# Designing a nanobody against a Flavobacteriales NusG-like protein

This site posed a problem of mixed charge. Lysines, arginines and glutamates lay side by side across a helix and neighbouring strands, with hydrophobic groups scattered between them, so a side chain that suited one neighbour could easily disturb the next. The target was a NusG-like N-terminal domain-containing protein from Flavobacteriales, possibly just one domain of it. All structures and binding effects here were computed, not measured in a laboratory.

Target sequence: MNTKNWFVLHTKPRNELKVTERLSAIGIEVYAPTRLEVRQWSDRSKKVEVPLLPSMVLVHLDEQDTSKVFQVTGVVRYLFEQGKRACISNDEVLAMKCYLENKFNIEVKNLSEGDIINVPLLNQDAKILKLQGKKCMARLQSLGAVVSFQLS

Starting nanobody: DVQLVESGGGLVQPGGSLRLSCAYSGSTFGITTMDWYRQAPGKERELVAGITIRRFGSADSTNYADSVKGRFTISRDSAKNTVYLQMNSLKPEDTAVYYCNADWGAYDEAYDYWGQGTQVTVSS

Predicted starting complex, target first:
């Protein structure tokens, strides 16, 4: 039986990468997905990392070790839902990785911008931001991340 | 700050092989690309090979100068914080000082860092 769970950890804004580095240095497994954005400088470009989970990182910890994160500068608090520390299963984190990579097709009929759906396999509610043909963008309500998927 | 240390240069006969290493340290979570450049005496510094580092979802991607395609291979060992340049079928025109370069970027900040260089000499 796996005794570690994924917890959602709030960070100070623009500290996601620093917190990830610091937590990793003390042996904590961290999930802090980023995208590369191209920034134009004069006649050349550079790539910069931008977090996909603004002001949040996921940490993989035993329940008894959850307080260890607070020795790291830039950590604010855990996310709580329904009176408990928000916990994401290993399978749901795997699904999140797939959604953030735009790898899922889902069947949802009569979808409009502003609708709220439960995202399949992720068990998260999301608000539809944009529909463009069969492509859909939605914001996860609890985590704030924007995911993309195809409509079948 | 990011620090880069090259190693693996030396003297080799035409047709030989060398493997260059670039160890990187410091604030590594912001490194987005690692490149190898070279500069022969009296010539401009030129890009040889590059690797774009992907920490989530995608595999790293690579690119090569036309003059080295099929002969040189860039790779990364993230556990060792090291980028390699495997150089096969070396020619006298590959003689140069080889430099490691890292682009660092996060949010609205971007910097680049250079190593000290390592000499590669291809001569009979």
């Amino acid at each position: 039986m796996n005794t570690k769970n994924w917890f959602v950890l709030h960070t100070k804004p623009r500290n996601e990468l620093k917190v990830t580095e610091r937590l990793s240095a003390i042996g904590i497994e961290v999930y802090a997905p980023t995208r590369l954005e191209v920034r134009q400088w004069s006649d050349r470009s550079k790539k910069v990392e931008v977090p996909l989970l603004p002001s949040m990182v996921l940490v993989h910890l035993d329940e008894q070790d959850t307080s260890k994160v607070f020795q790291v500068t830039g950590v604010v608090r855990y996310l709580f839902e329904q009176g408990k520390r928000a916990c994401i299963s290993n399978d749901e984190v795997l699904a999140m990785k797939c959604y953030l990579e735009n790898k899922f097709n889902i069947e949802v009929k009569n979808l409009s911008e502003g609708d709220i759906i439960n995202v399949p396999l992720l068990n998260q509610d999301a608000k539809i931001l944009k529909l463009q043909g069969k492509k859909c963008m939605a914001r996860l309500q609890s985590l704030g991340a924007v995911v993309s998927f195809q409509l079948s | 700050d990011v620090q880069l240390v090259e190693s693996g240069g030396g003297l080799v006969q035409p047709g030989g092989s060398l493997r260059l290493s670039c160890a990187y340290s410091g604030s590594t979570f912001g490194i987005t690309t690692m490149d190898w450049y070279r500069q022969a005496p009296g010539k401009e510094r030129e890009l040889v090979a590059g690797i774009t580092i992907r920490r989530f979802g995608s595999a790293d991607s690579t690119n090569y100068a036309d003059s080295v395609k099929g002969r040189f291979t860039i790779s990364r060992d993230s556990a060792k914080n090291t980028v390699y340049l495997q150089m096969n079928s070396l020619k006298p025109e590959d003689t140069a000082v080889y430099y490691c370069n890292a682009d660092w970027g996060a949010y609205d900040e971007a910097y680049d860092y250079w190593g000290q260089g390592t000499q590669v000499t291809v001569s009979s």

Numbering runs sequentially along each chain, without an antibody scheme. Each variant was built on and compared with the reference, the best design up to that point.

## CDR3 and CDR1 along the target strand

With Y107F in CDR3, the nanobody was predicted to bind more weakly. Y107 had rested against target R14, L17 and P51 and hydrogen-bonded to E16, while its backbone bonded to R39 and E49. The variant had no reliable placement. Only a hydroxyl was removed, suggesting that this polar pocket needed a polar partner.

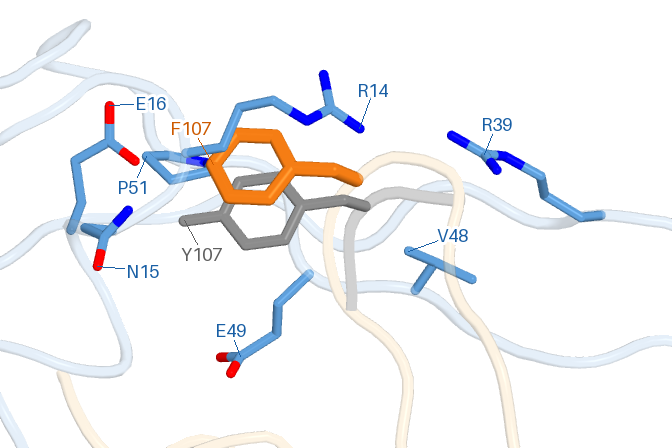
Y107F beside target R14, E16 and P51, with the old side chain gray, the new one orange and target residues blue. These views use one predicted model apiece and draw its polar contacts as dashes; the text follows the consensus of the predictions, so the two can differ.

The combination of T32S and M34V in CDR1 with A106L in CDR3 was expected to be a weaker binder. T32 had touched target L36, K47 and V48 and bonded to the K47 backbone. Binder M34 had no consistent contact, and A106 only grazed the target. The new complex was uncertain, and no single change could be blamed.

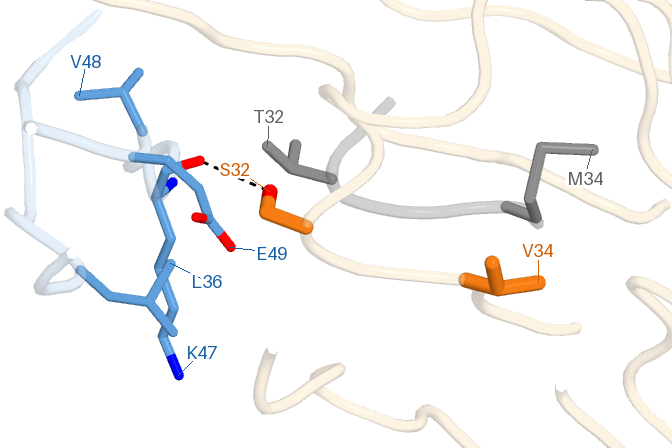
T32S and M34V with target L36, K47, V48 and E49.

D112Y, in CDR3, also gave weaker predicted binding. The aspartate had sat just within reach of target R44 and K46, and the variant found no dependable fit. Losing a negative charge near these basic residues may have mattered.

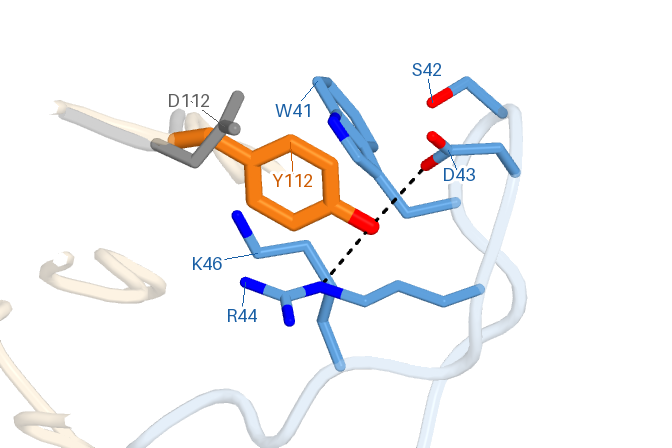
D112Y near target W41, R44 and K46.

The CDR3 variant G105L was predicted to bind more weakly. G105 had formed a backbone-to-backbone hydrogen bond with target E49, and with leucine the binding mode became unclear. So close an approach to the strand probably left little room for a side chain.

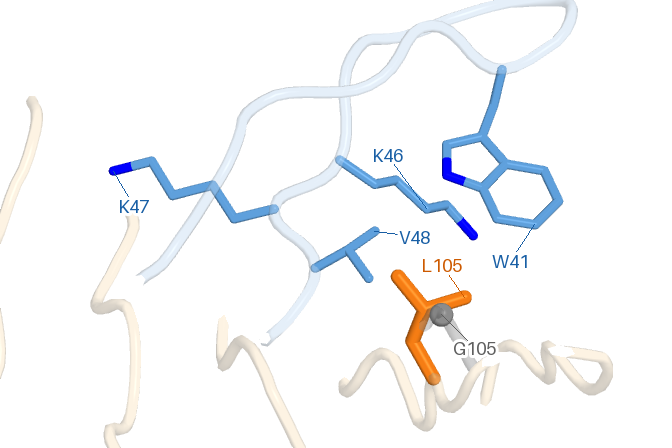
G105L near target W41, K47 and V48.

A110K, further along CDR3, was expected to make a weaker binder. Alanine had nestled against target W41 and K46. Lysine, which left the complex ill-defined, plausibly brought too much length and an unwelcome positive charge.

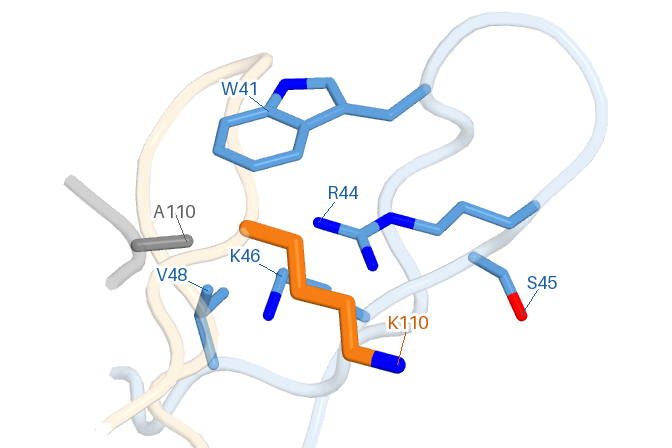
A110K laid onto the earlier design's pose, near target W41, R44 and K46.

For Y107W, the prediction was again weaker binding. No trustworthy arrangement replaced tyrosine's contacts with target R14, E16 and P51. Tryptophan can donate a hydrogen bond, but its larger ring may have fitted poorly.

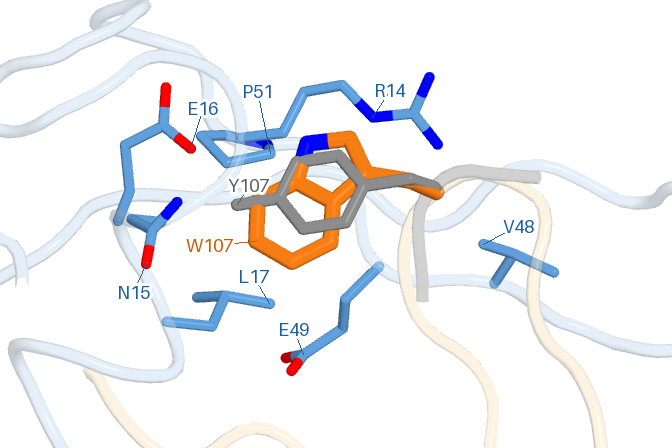
Y107W among target R14, E16, L17 and P51.

G105Q was predicted to bind more weakly too. Where glycine had paired with the target E49 backbone, glutamine gave no settled fit. Since polar and hydrophobic replacements fared alike, size or glycine's backbone freedom seemed the likelier issue.

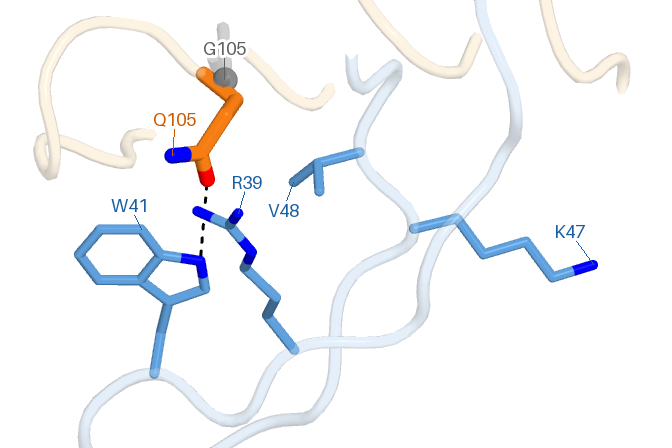
G105Q near target R39, W41 and V48.

D103S in CDR3 was expected to be a stronger binder and became the reference. The aspartate's salt bridge to target K46 gave way to light contact with R44 and K46. Binder T32 gained contact with target E49, while Y107 lost L17. These contacts did not explain the gain, though an exposed salt bridge may barely repay the cost of shedding water.

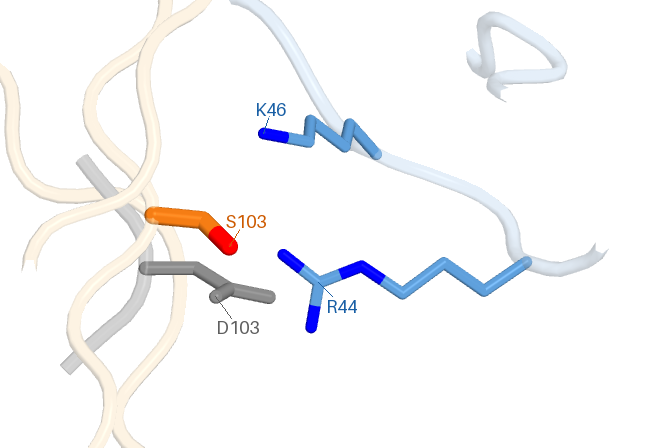
D103S beside target R44 and K46.

## The helix face and the strand's basic patch

Together, F29E in CDR1, S58R in CDR2 and A106L were predicted to bind more tightly, and all were carried forward. F29 had lain against target T20 and E21. E29 instead touched L17, K18 and E21, with a backbone hydrogen bond to E21 despite their like charges. R58 reached target E101, where serine had made no lasting contact, and L106 filled out alanine's marginal contact by meeting L17, E49 and P51.

Elsewhere, binder T28 gained a bond to target E21, binder R54 lost T34 and L36, and binder T32 lost E49. Better charge matching and hydrophobic burial could both have helped, but credit could not be divided, and A106L had also appeared in a variant with weaker predicted binding.

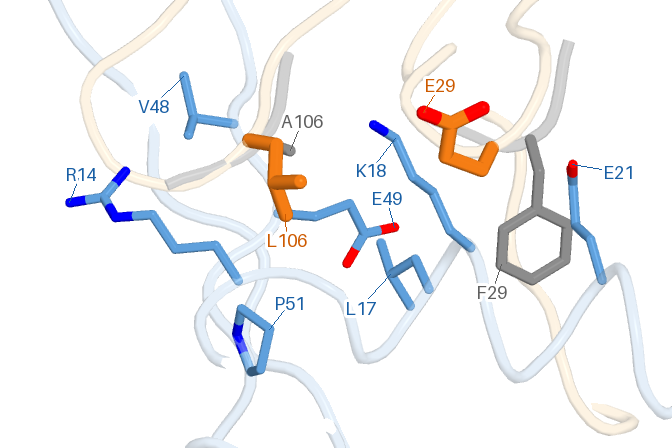
F29E and A106L with target L17, K18, E21, E49 and P51.

The A110F variant was expected to be a far weaker binder. Alanine had still touched target W41, yet the added ring yielded no credible complex. Taken with lysine, this suggested that space was tight.

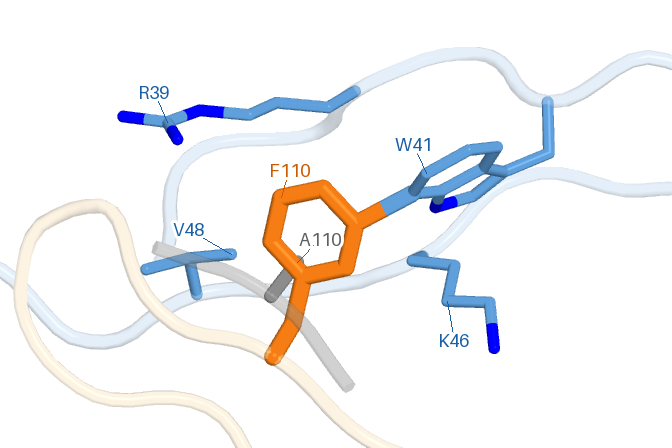
A110F near target R39, W41 and K46.

Restoring aspartate with S103D led to weaker predicted binding. Serine's hydrogen bond to target R44 became salt bridges to R44 and K46, while binder R55 switched its salt bridge from target E49 to E21. Serine was thus preferred in both backgrounds, possibly because aspartate pulled the loops into a poorer overall fit.

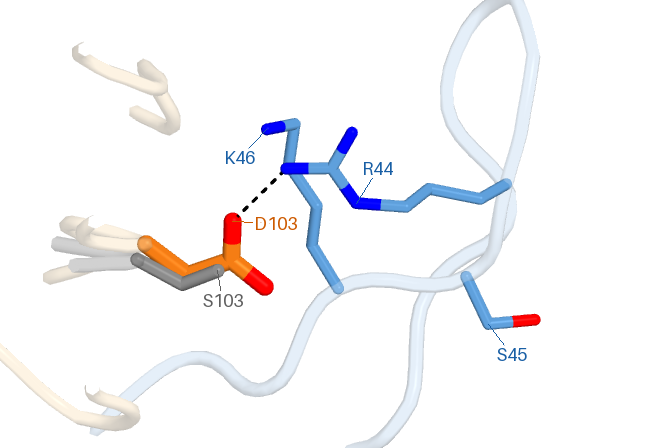
S103D beside target R44 and K46.

## The pocket at the start of the helix

A variant combining E29D, F56I in CDR2 and Y107L was predicted to bind far more weakly. E29 had met the target helix, F56 had covered T20, V30, Y31 and A32, and Y107 had bonded to E16. Shortening the acid, shrinking the hydrophobic cover or losing the hydroxyl could each have contributed, but no clear binding mode remained to tell.

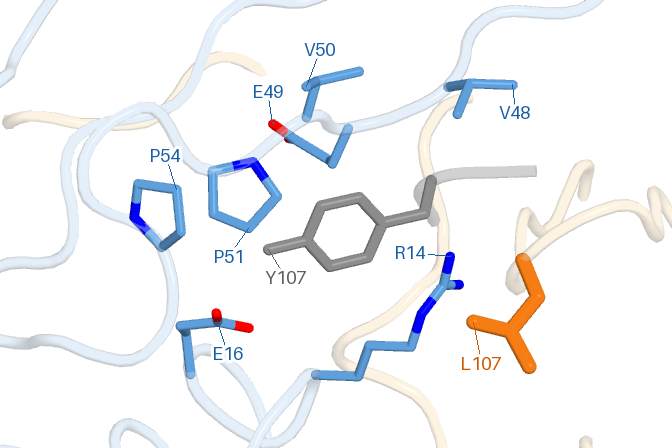
Y107L laid onto the earlier design's pose, near target R14, E16 and P51.

T52L in CDR2 with L106N and Y107S was likewise expected to be a much weaker binder. The changes removed the hydroxyl with which T52 had bonded to target K47, the leucine against L17 and P51, and the ring against R14. The structure was too uncertain to separate their effects.

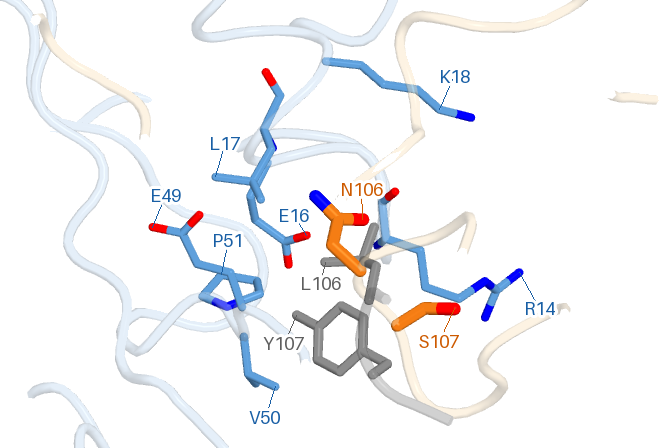
Y107S and L106N with target R14, E16, L17 and P51.

With Y107D, the nanobody was predicted to bind more tightly, making this the new reference. Aspartate kept the backbone bonds to target R39 and E49 and gave up P51. It formed a salt bridge with K18 and hydrogen bonds to the backbone of L17 and K18. The first turn of a helix exposes NH groups that suit a carboxylate, which probably outweighed repulsion from nearby E16. An aromatic ring was evidently dispensable if suitable polar bonds replaced it.

Binder R54 also regained target L36 and formed a salt bridge with E49. Binder E29 left target L17 and K18 to bond with S24, and binder T28 lost its bond to E21.

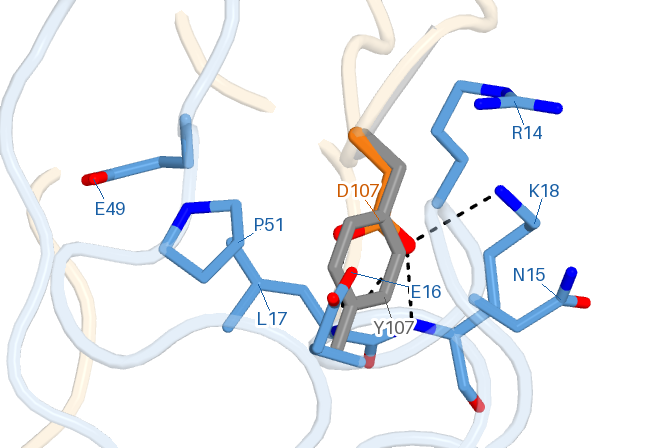
Y107D, with the old binder laid onto the new pose, among target R14, E16, L17 and K18.

## Around target E49 and E21

Far weaker binding was predicted for R55L in CDR2 combined with G105Y and Y111L in CDR3. Both R55 and G105 had bonded to target E49 through their backbones, whereas Y111 had no persistent contact. The variant could not be placed with confidence. Crowding at position 105 would fit the earlier results, but was not isolated here.

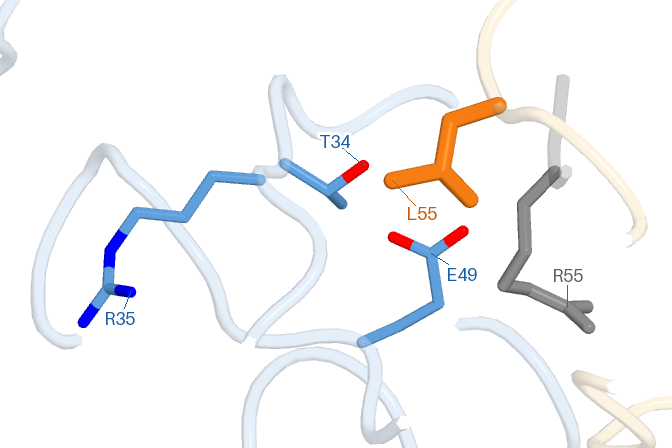
R55L laid onto the earlier design's pose, near target T34, R35 and E49.

S27D in CDR1 was expected to be a far weaker binder. Serine had only brushed target E21, and aspartate held no contact. Binder E29 traded its bond to target S24 for contact with E21, and binder F56 lost target T34. Repulsion among the clustered acids was plausible, though these small shifts hardly explained so large a drop.

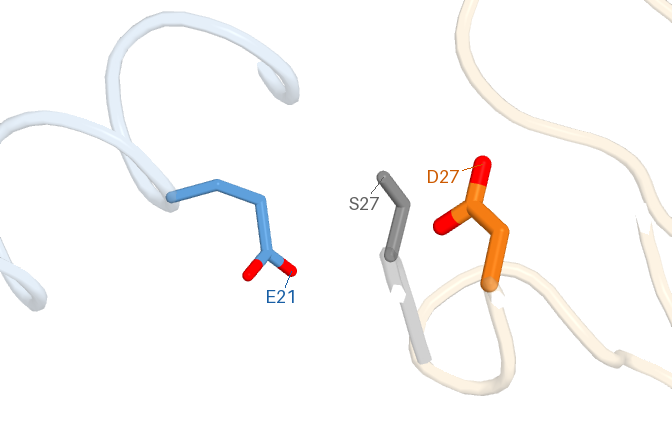
S27D near target E21.

## What this target wants

The best design carried F29E, S58R, D103S, A106L and Y107D. It was predicted to bind far more tightly than the start, with moderate confidence in the modelled interface.

Final sequence: DVQLVESGGGLVQPGGSLRLSCAYSGSTEGITTMDWYRQAPGKERELVAGITIRRFGRADSTNYADSVKGRFTISRDSAKNTVYLQMNSLKPEDTAVYYCNASWGLDDEAYDYWGQGTQVTVSS

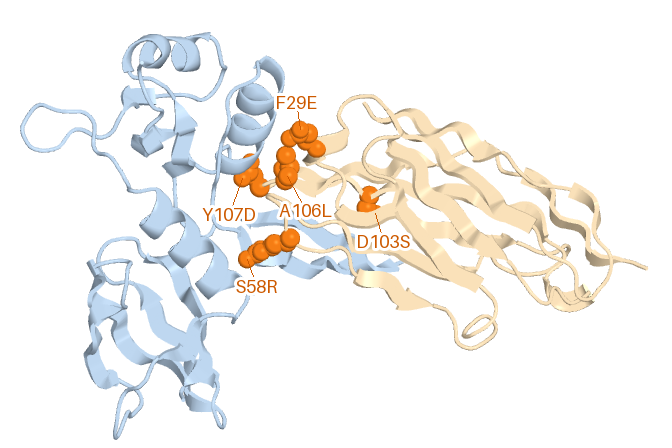
The final complex, with the target pale blue, the binder pale orange and side chains that differ from the start as orange spheres.

The predictions favored a CDR3 with glycine at 105 against the target E49 backbone and aspartate at 107 at the start of the helix. Position 103 did better with serine and 110 with a small side chain. Acidic D108 and E109 faced the target's R14 and K18 patch, while D112 paired with R44 and K46.

Less directly tested support came from binder L106 on the helix, E29 bonding to target S24, T32 and T52 holding K47, R54 and R55 at E49, F56 over the patch around Y31, and R58 between T34 and E101.

The predictions argued against bulk at binder positions 105 and 110, phenylalanine or tryptophan at 107, tyrosine at 112, and aspartate at 27 or 103. Negative charge was favored only in particular places, and an added salt bridge did not by itself mean tighter predicted binding.